Redesigning a minibinder against S-adenosylmethionine decarboxylase proenzyme, step by step

The target is S-adenosylmethionine decarboxylase proenzyme from Alteromonadaceae, possibly one domain of it.

Target sequence: MRLVSQQASVKGKHLLINLYEAKHLTSCTYIEEQLERVVRLCGATLLDINIHSFGENQGVTGVAMLAESHISIHTWPENGFAAIDVFMCGDCDPENAVAPLEAAFEAKRIEVTCIHRGTVGNSEKALK

Starting binder, 64 residues: SIKEYWLKMMDIFFDLLFKSGKKIGKEILLNIFESQYEAFLYQFPDDPEVEEFFEKLYQRILNS

Co-folded model of the target and the binder:
């Protein structure tokens, strides 16, 4: 489905990052620290951060709000899986997030998908 | 199921964003929506329940 991607996209670079066999997926404090660190490494400015735990030793969902950008994370500690979304406008480089996140969560495998927004082109559809 | 867990997580995630209210703004909410939707399409391609969930969520954002 293409509910939103065709009409009102904000221009930027969008990375979908999947971490497999990852660790440290239940600590709101740790996850918050890693998102703050990644924001600095990508050259962005943090406006706000909100993390929610689904319970003791359960998954976490969270978002770091940046100026016209964001980083989100959703974790499934029972599967060792994390889904991280890095979207950045302007001159920030979201690819700088990849290695630090892999290391921070000790993931044994990482998948990265790059999507370019604000351009109606073939690469948008191929990256789904 | 794992899909039901993902959808419940999204519901809670967006409730958190809506509680932030006017601080976030609709343009930013839509950008975050698009990123979550793309992640779900990757995990659950061609799933009508996922499509329906995100369609309803899209309307919530437009009406917020």
């Amino acid at each position: 489905m293409r509910l939103v991607s065709q009409q009102a996209s904000v221009k930027g670079k969008h990375l979908l990052i999947n971490l497999y066999e990852a660790k440290h997926l239940t600590s709101c404090t740790y996850i918050e620290e890693q998102l703050e660190r990644v924001v600095r490494l990508c050259g962005a400015t943090l406006l706000d951060i909100n993390i929610h735990s689904f319970g003791e030793n359960q998954g976490v969902t969270g978002v770091a709000m940046l100026a016209e950008s964001h980083i989100s994370i959703h974790t499934w500690p029972e599967n060792g899986f994390a889904a991280i979304d890095v979207f950045m406008c302007g001159d920030c480089d979201p690819e700088n997030a990849v290695a630090p996140l892999e290391a921070a969560f000790e993931a044994k495998r990482i998948e990265v998908t790059c999507i370019h927004r604000g351009t109606v082109g073939n690469s948008e559809k191929a990256l789904k | 199921s794992i899909k039901e867990y993902w959808l419940k997580m999204m519901d809670i995630f967006f409730d958190l964003l809506f509680k932030s209210g006017k601080k976030i703004g609709k343009e930013i909410l839509l950008n975050i929506f698009e990123s979550q939707y793309e992640a779900f399409l990757y995990q659950f391609p061609d799933d009508p329940e996922v499509e329906e969930f995100f369609e309803k969520l899209y309307q919530r954002i437009l009406n917020s």

The structures here are computed models, and whether a substitution strengthens, weakens or preserves binding was also judged by computation, not measured.

What happens if the binder's F33, on helix 2, becomes methionine (F33M)?

Result: the substitution is predicted to be neutral, so the starting design remains the best design so far. F33 only grazes the target's L3, and M33 has no steady contact at all. With so little at stake, swapping one greasy side chain for another probably changes little.

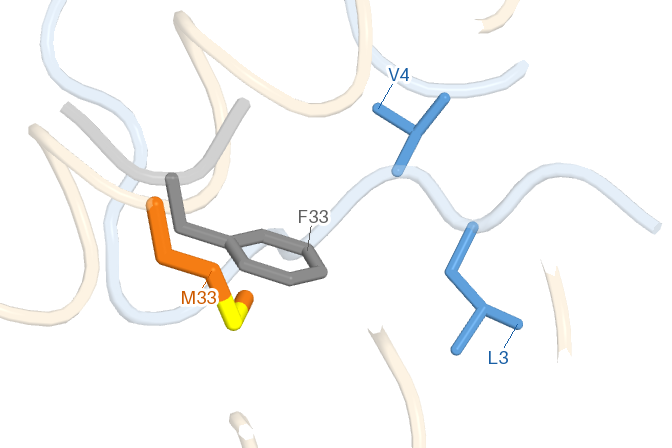
Close-up of F33M near the target's L3 and V4, with the old side chain in gray, the new one in orange and the target's residues in blue. In every panel, a dashed line is a polar contact in that particular model; the text follows the consensus of the predictions, so the two can differ.

What does N31S do, shortening a polar side chain on helix 2?

Result: computed binding stays about level, and N31 is kept. In the starting design, N31 packs against the target's F87 and hydrogen-bonds to its R117. S31 makes only slight contact with H70, F87 and R117. The contacts don't explain why losing that hydrogen bond costs so little.

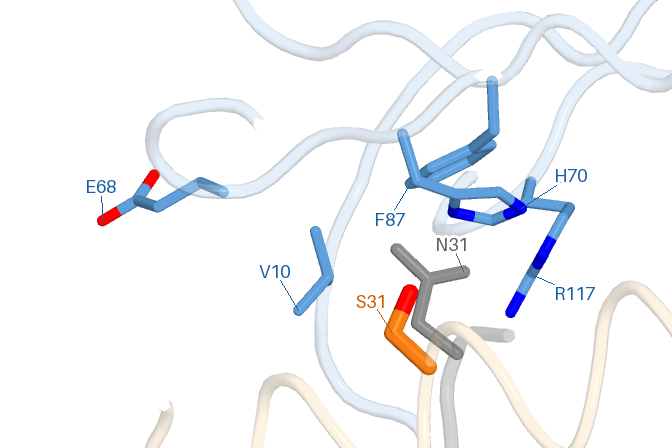
Close-up of N31S with the target's V10, E68, H70, F87 and R117.

Can helix 2 take E38D/L41N, one shorter acid and one polar residue in place of a greasy one?

Result: this pair is predicted to be harmless but no improvement, so it is not carried forward. E38 lightly touches the target's L16 and R117, while D38 lightly touches H14. Position 41 has no steady contact either way. Neither residue has much of a role to lose here.

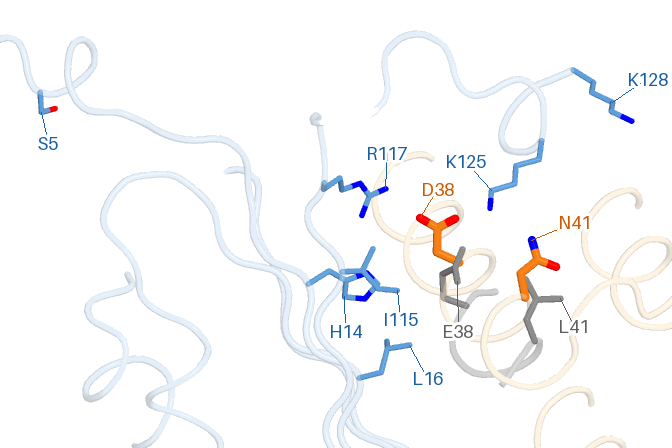
Close-up of E38D/L41N with the target's S5, H14, L16, I115, R117, K125 and K128 drawn.

What about Y5F/E34H/E55K, spread over all three helices?

Result: the triple is expected to bind about as well as the best design so far, which stays unchanged. Before the change, Y5 packs on the target's W76, E34 forms a salt bridge with R117, and E55 lightly touches L3. The new complex has no reliably placed model, so its contacts can't explain the result.

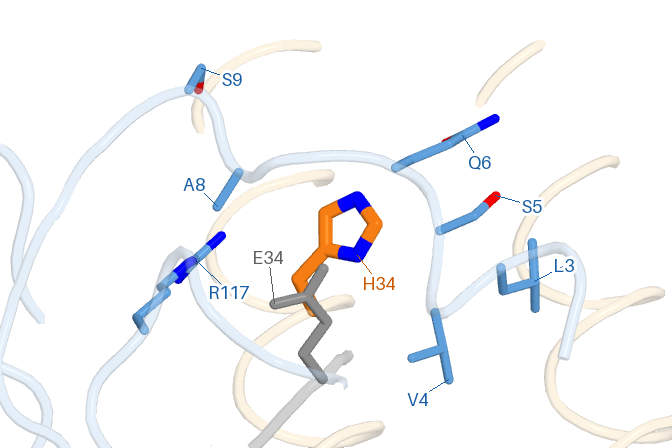
Close-up of E34H with the target's L3, V4, S5, Q6, A8, S9 and R117.

What if Y5S/F33Y puts a small polar residue on helix 1 and adds a hydroxyl on helix 2?

Result: the design is expected to be a far stronger binder, and both substitutions are carried forward. Y5 packed its ring on the target's W76, whereas S5 hydrogen-bonds to it. Y33 has no steady contact. The binder also shifts, and S35 trades a hydrogen bond with D85 for one with R117. A small polar residue may suit the spot beside W76, but the two substitutions were not separated.

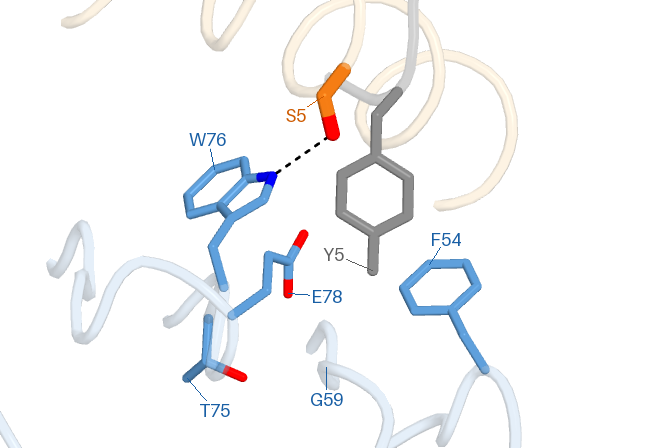
Close-up of Y5S with the target's F54, G59, T75, W76 and E78.

Does helix 2 tolerate E34R/E38N, which removes two acids and adds a base?

Result: computed binding goes down sharply, and both glutamates stay. E34 had a salt bridge with the target's R117, but R34 only brushes A126. E38 packed on I115, while N38 just touches H14. N31 also loses its contacts with F87 and R117. Placing a positive charge near R117 probably invites repulsion.

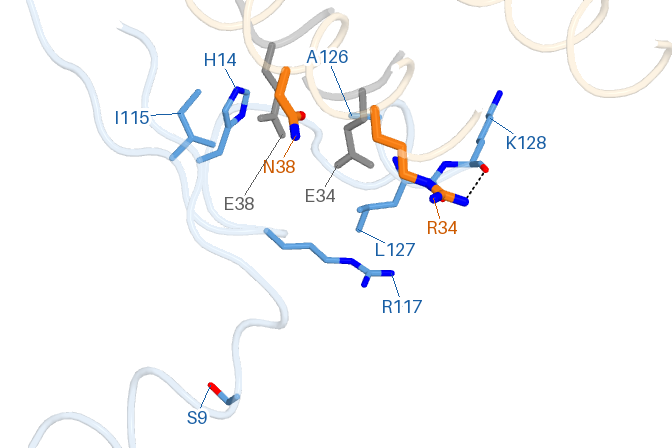
Close-up of E34R/E38N with the target's S9, H14, I115, R117, A126, L127 and K128.

How does M9F/E34Q fare, with an aromatic ring on helix 1 and a neutral side chain on helix 2?

Result: the pair is predicted to be strongly deleterious, so M9 and E34 are retained. M9 packs on the target's F54, T61, H74 and W76; F9 keeps all but T61. Q34 still packs on R117, but has no charge with which to form the salt bridge. That loss may contribute, though the pair can't be split.

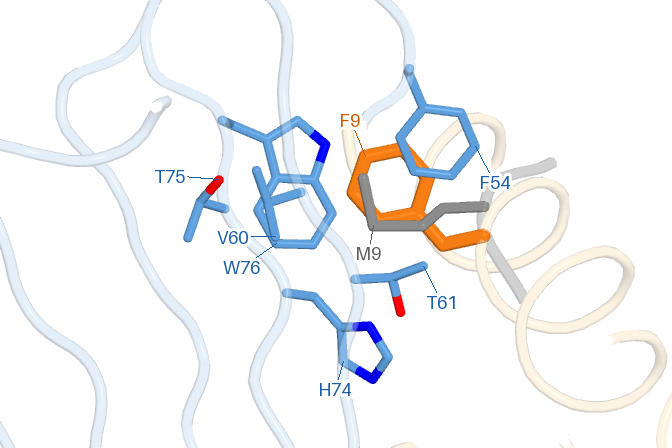
Close-up of M9F with the target's F54, V60, T61, H74, T75 and W76.

What follows from F13H/N31S/Q43Y, one substitution on helix 1 and two on helix 2?

Result: this version is predicted to bind far more weakly and is dropped. F13 packs on the target's G62, V63 and H74. H13 gains a hydrogen bond to T61 but loses H74. S31 keeps its hydrogen bonds to R117 but no longer packs on V10 or F87, while Y43 gains contact with L16 and N18. A more polar ring at 13 may fit this greasy contact less well, but blame can't be assigned.

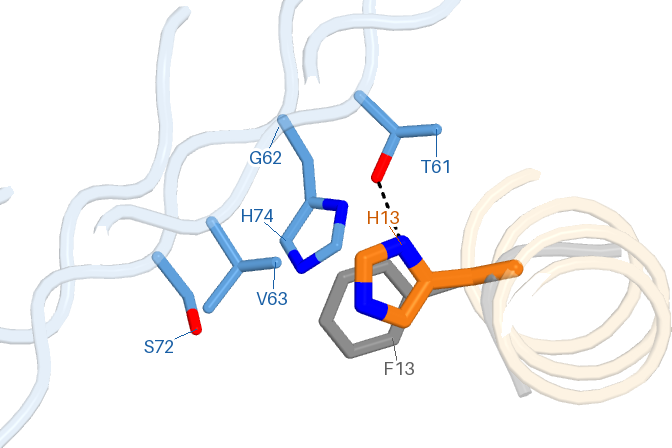
Close-up of F13H with the target's T61, G62, V63, S72 and H74.

Can helix 1 be trimmed by a single carbon, with I12V?

Result: computed binding goes up, and V12 joins S5 and Y33 in the best design so far. I12 packed on the target's F54; V12 packs on both F54 and H52. The slightly smaller side chain may settle better between its neighbors. W6 gives up its contact with A83, evidently at no net predicted cost.

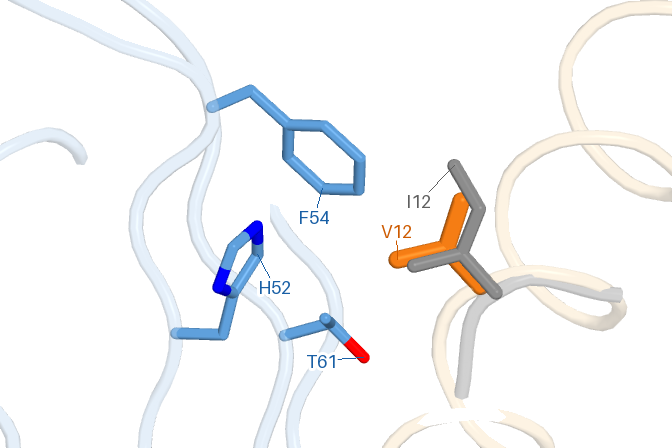
Close-up of I12V with the target's H52, F54 and T61.

What does F13L/S35L/P45Y do, touching helix 1, helix 2 and a loop?

Result: the triple is predicted to be very harmful, and none of it is kept. L13 still packs on the target's V63 and H74 and adds T61 and S72. L35 packs on H70, F87 and R117, but a greasy side chain can't replace the hydrogen bonds S35 made to H70 and R117. Position 45 touches nothing steadily. The lost hydrogen bonds may matter, but the three changes are tangled together.

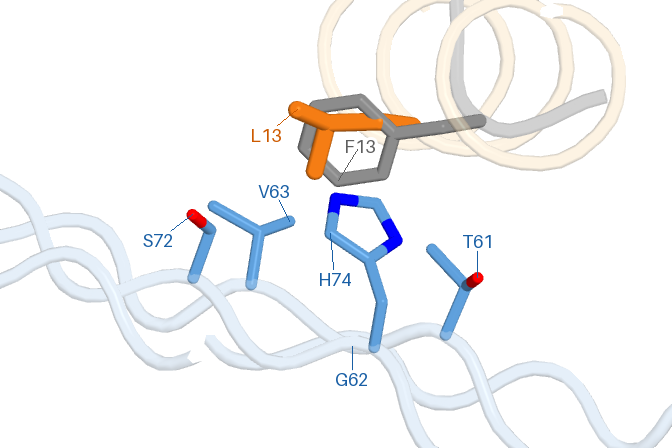
Close-up of F13L with the target's T61, G62, V63, S72 and H74.

Would M9H/I28M work, with a polar ring on helix 1 and a more flexible side chain on helix 2?

Result: it is expected to be a much weaker binder, so the best design so far is unchanged. H9 hydrogen-bonds to the target's H74 and W76 but loses M9's packing on T61. M28 packs on E68, where I28 only grazed M65. Elsewhere, M10 lets go of H74 and N31 of F87. This pair alone doesn't show which substitution is responsible.

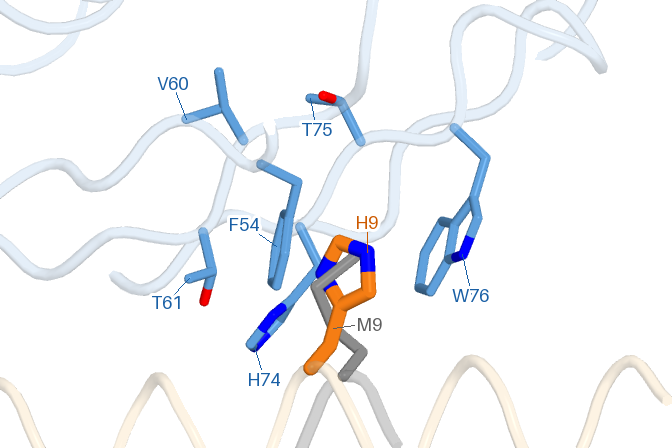
Close-up of M9H with the target's F54, V60, T61, H74, T75 and W76, from the M9H/I28M design.

And M9H by itself?

Result: the single substitution is predicted to be strongly deleterious, and M9 stays. H9's side chain hydrogen-bonds to the target's W76 and to the backbone of T75, yet packing on T61 is lost, as is E34's hydrogen bond to S9. Swapping a greasy side chain for a polar one probably costs more here than the new hydrogen bonds return.

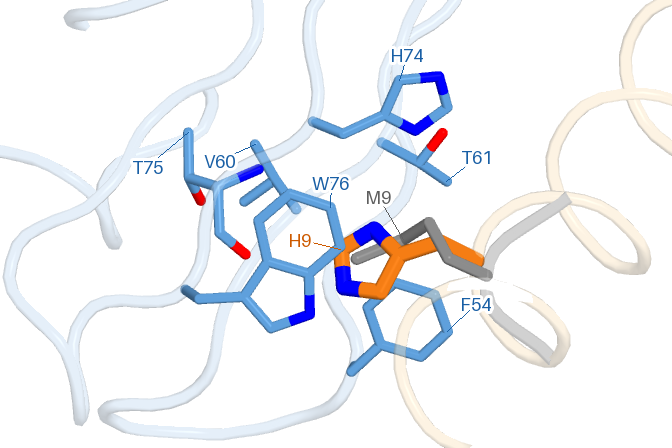
Close-up of M9H alone, with the target's F54, V60, T61, H74, T75 and W76.

Is leucine a gentler replacement, in M9L/D46E?

Result: predicted binding drops steeply, and neither substitution is adopted. L9 packs on the same four target residues as M9: F54, T61, H74 and W76. Position 46, in a loop, has no steady contact before or after. The binder shifts, however, and E34 no longer packs on R117. The local contacts don't explain the size of the drop.

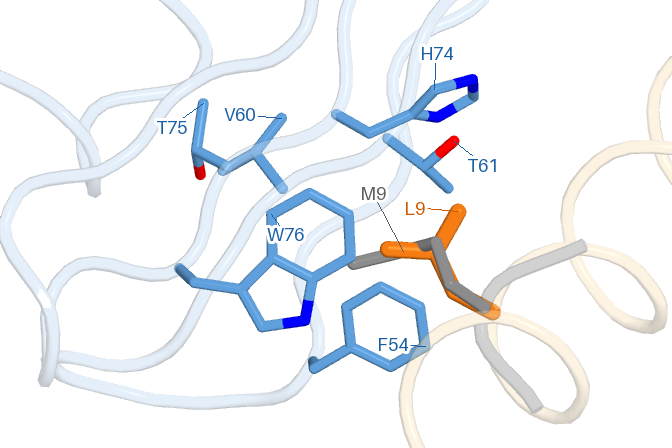
Close-up of M9L with the target's F54, V60, T61, H74, T75 and W76, from the M9L/D46E design.

What if leucine comes with other changes in size, as M9L/L17F/I32A?

Result: the trio is predicted to be far worse for binding, and is set aside. L9 loses the target's T61, F17 gains V63 and M65, and A32 still packs on M65 and H70. The binder shifts, and N31 loses both F87 and its hydrogen bond to R117. New greasy contact at 17 evidently doesn't make up for the rest.

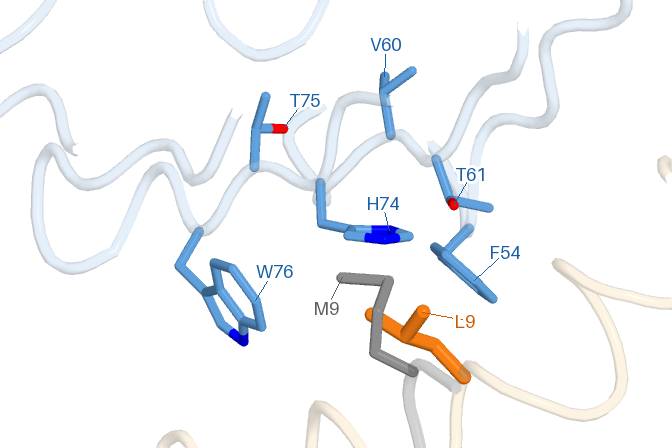
Close-up of M9L with the target's F54, V60, T61, H74, T75 and W76, from the M9L/L17F/I32A design.

How does F13L/E34K do, pairing a smaller greasy residue with a reversed charge?

Result: the design is expected to bind much more weakly, so F13 and E34 remain. L13 keeps the target's G62 and V63 but loses H74. E34 had a salt bridge with R117 and a hydrogen bond to S9; K34 packs on L127 instead. Lysine and R117 are both positive, so repulsion is a likely contributor, though not an isolated one.

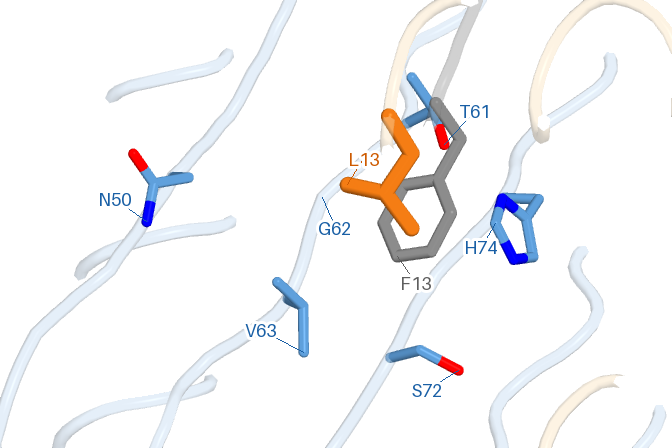
Close-up of F13L with the target's N50, T61, G62, V63, S72 and H74.

Does Q43N/E51A matter, on helices 2 and 3?

Result: the pair is predicted to be neutral, and the best design so far carries on without it. N43 hydrogen-bonds to the target's N18, which Q43 merely grazed. Position 51 has no steady contact either way. One extra polar contact here seems to add little.

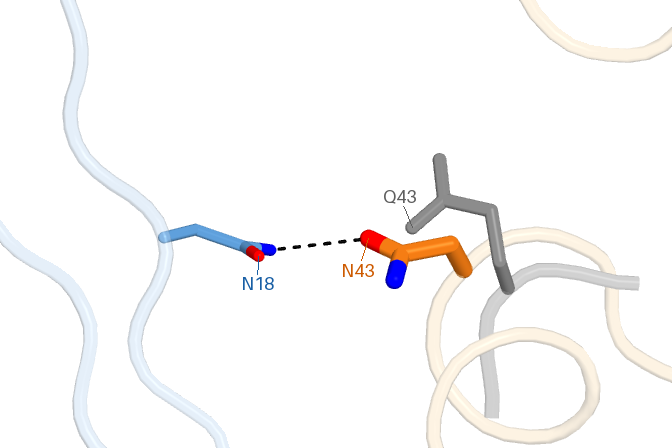
Close-up of Q43N with the target's N18.

What does M9L do with nothing else changed?

Result: this lone substitution is predicted to be very harmful, and M9 is kept again. L9 still packs on the target's F54, T61, H74 and W76. The visible losses are on helix 2, where N31 drops its hydrogen bonds to R117 and I32 its packing on M65. Leucine is shorter and less flexible than methionine, which may disturb the fit.

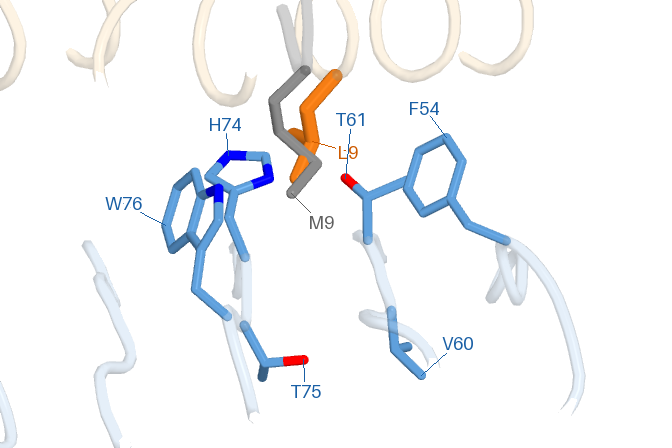
Close-up of M9L alone, with the target's F54, V60, T61, H74, T75 and W76.

Can F13M/Q36G pass, with a flexible side chain on helix 1 and none on helix 2?

Result: computed binding is nearly unchanged, and the pair is not carried forward. M13 keeps the target's V63 and H74 but loses G62. G36 gives up Q36's hydrogen bonds to S72 and H74. W6 and I2 pick up new packing, including on W76, which may offset those losses.

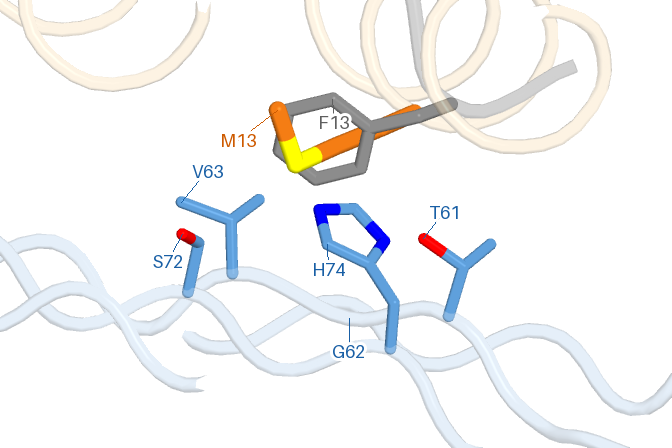
Close-up of F13M with the target's T61, G62, V63, S72 and H74.

What about M9H/S20K/E38I, with two substitutions on helix 1 and one on helix 2?

Result: the combination is predicted to bind more tightly, and all three substitutions are carried forward. H9 again hydrogen-bonds to the target's W76 and loses T61. K20 forms a salt bridge with D48 and hydrogen-bonds to N50, where S20 barely reached. I38 packs on H14, R117 and L127. Opposite charges at K20 and D48 probably help, but the contributions were not separated.

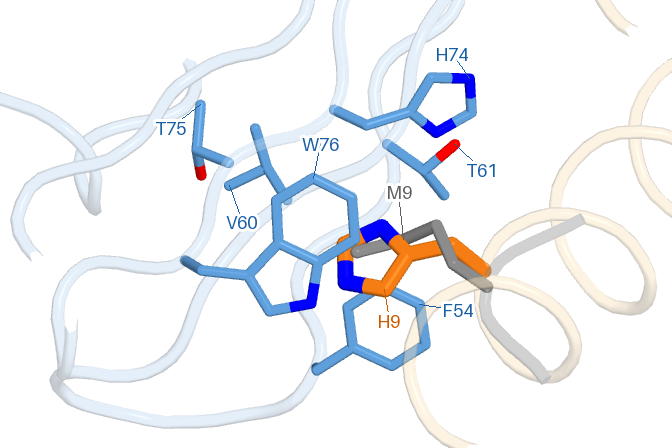
Close-up of M9H with the target's F54, V60, T61, H74, T75 and W76, from the M9H/S20K/E38I design.

That last design is the overall best, and is predicted to bind far more strongly than the start. It carries Y5S, M9H, I12V, S20K, F33Y and E38I.

Final binder: SIKESWLKHMDVFFDLLFKKGKKIGKEILLNIYESQYIAFLYQFPDDPEVEEFFEKLYQRILNS

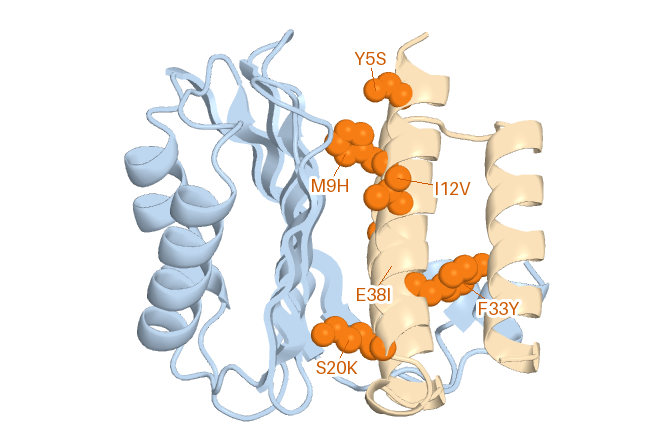
The whole final complex, with the target in pale blue, the binder in pale orange and the side chains that differ from the start as orange spheres.

What does this target want from a binder? On helix 1, the predictions favor a small polar residue at 5 beside the target's W76, though that gain came with F33Y, and valine at 12 against H52 and F54, a gain seen on its own. Position 13 should stay greasy and preferably large: phenylalanine is the safe choice, methionine passed in a pair, and the sets containing leucine or histidine all fell.

Position 9 is the most sensitive. Leucine and histidine each hurt alone, and phenylalanine fell in a pair. Histidine appears in the best design only alongside K20 and I38, so those two may be outweighing its cost; M9 with K20 and I38 was never tried. A positive residue at 20 makes sense near D48.

On helix 2, keep an acid at 34 to pair with R117. Arginine, lysine and glutamine all appeared in designs that fell sharply, although histidine passed in an early triple. Small polar S35 and N31 hydrogen-bond to R117, but N31S alone was neutral. A greasy residue at 38 looks promising beside H14 and L127, without being proven separately. Above all, avoid adding positive charge near R117, and don't assume that a substitution which keeps its own contacts is harmless: M9L kept all of its contacts and was still predicted to be much worse.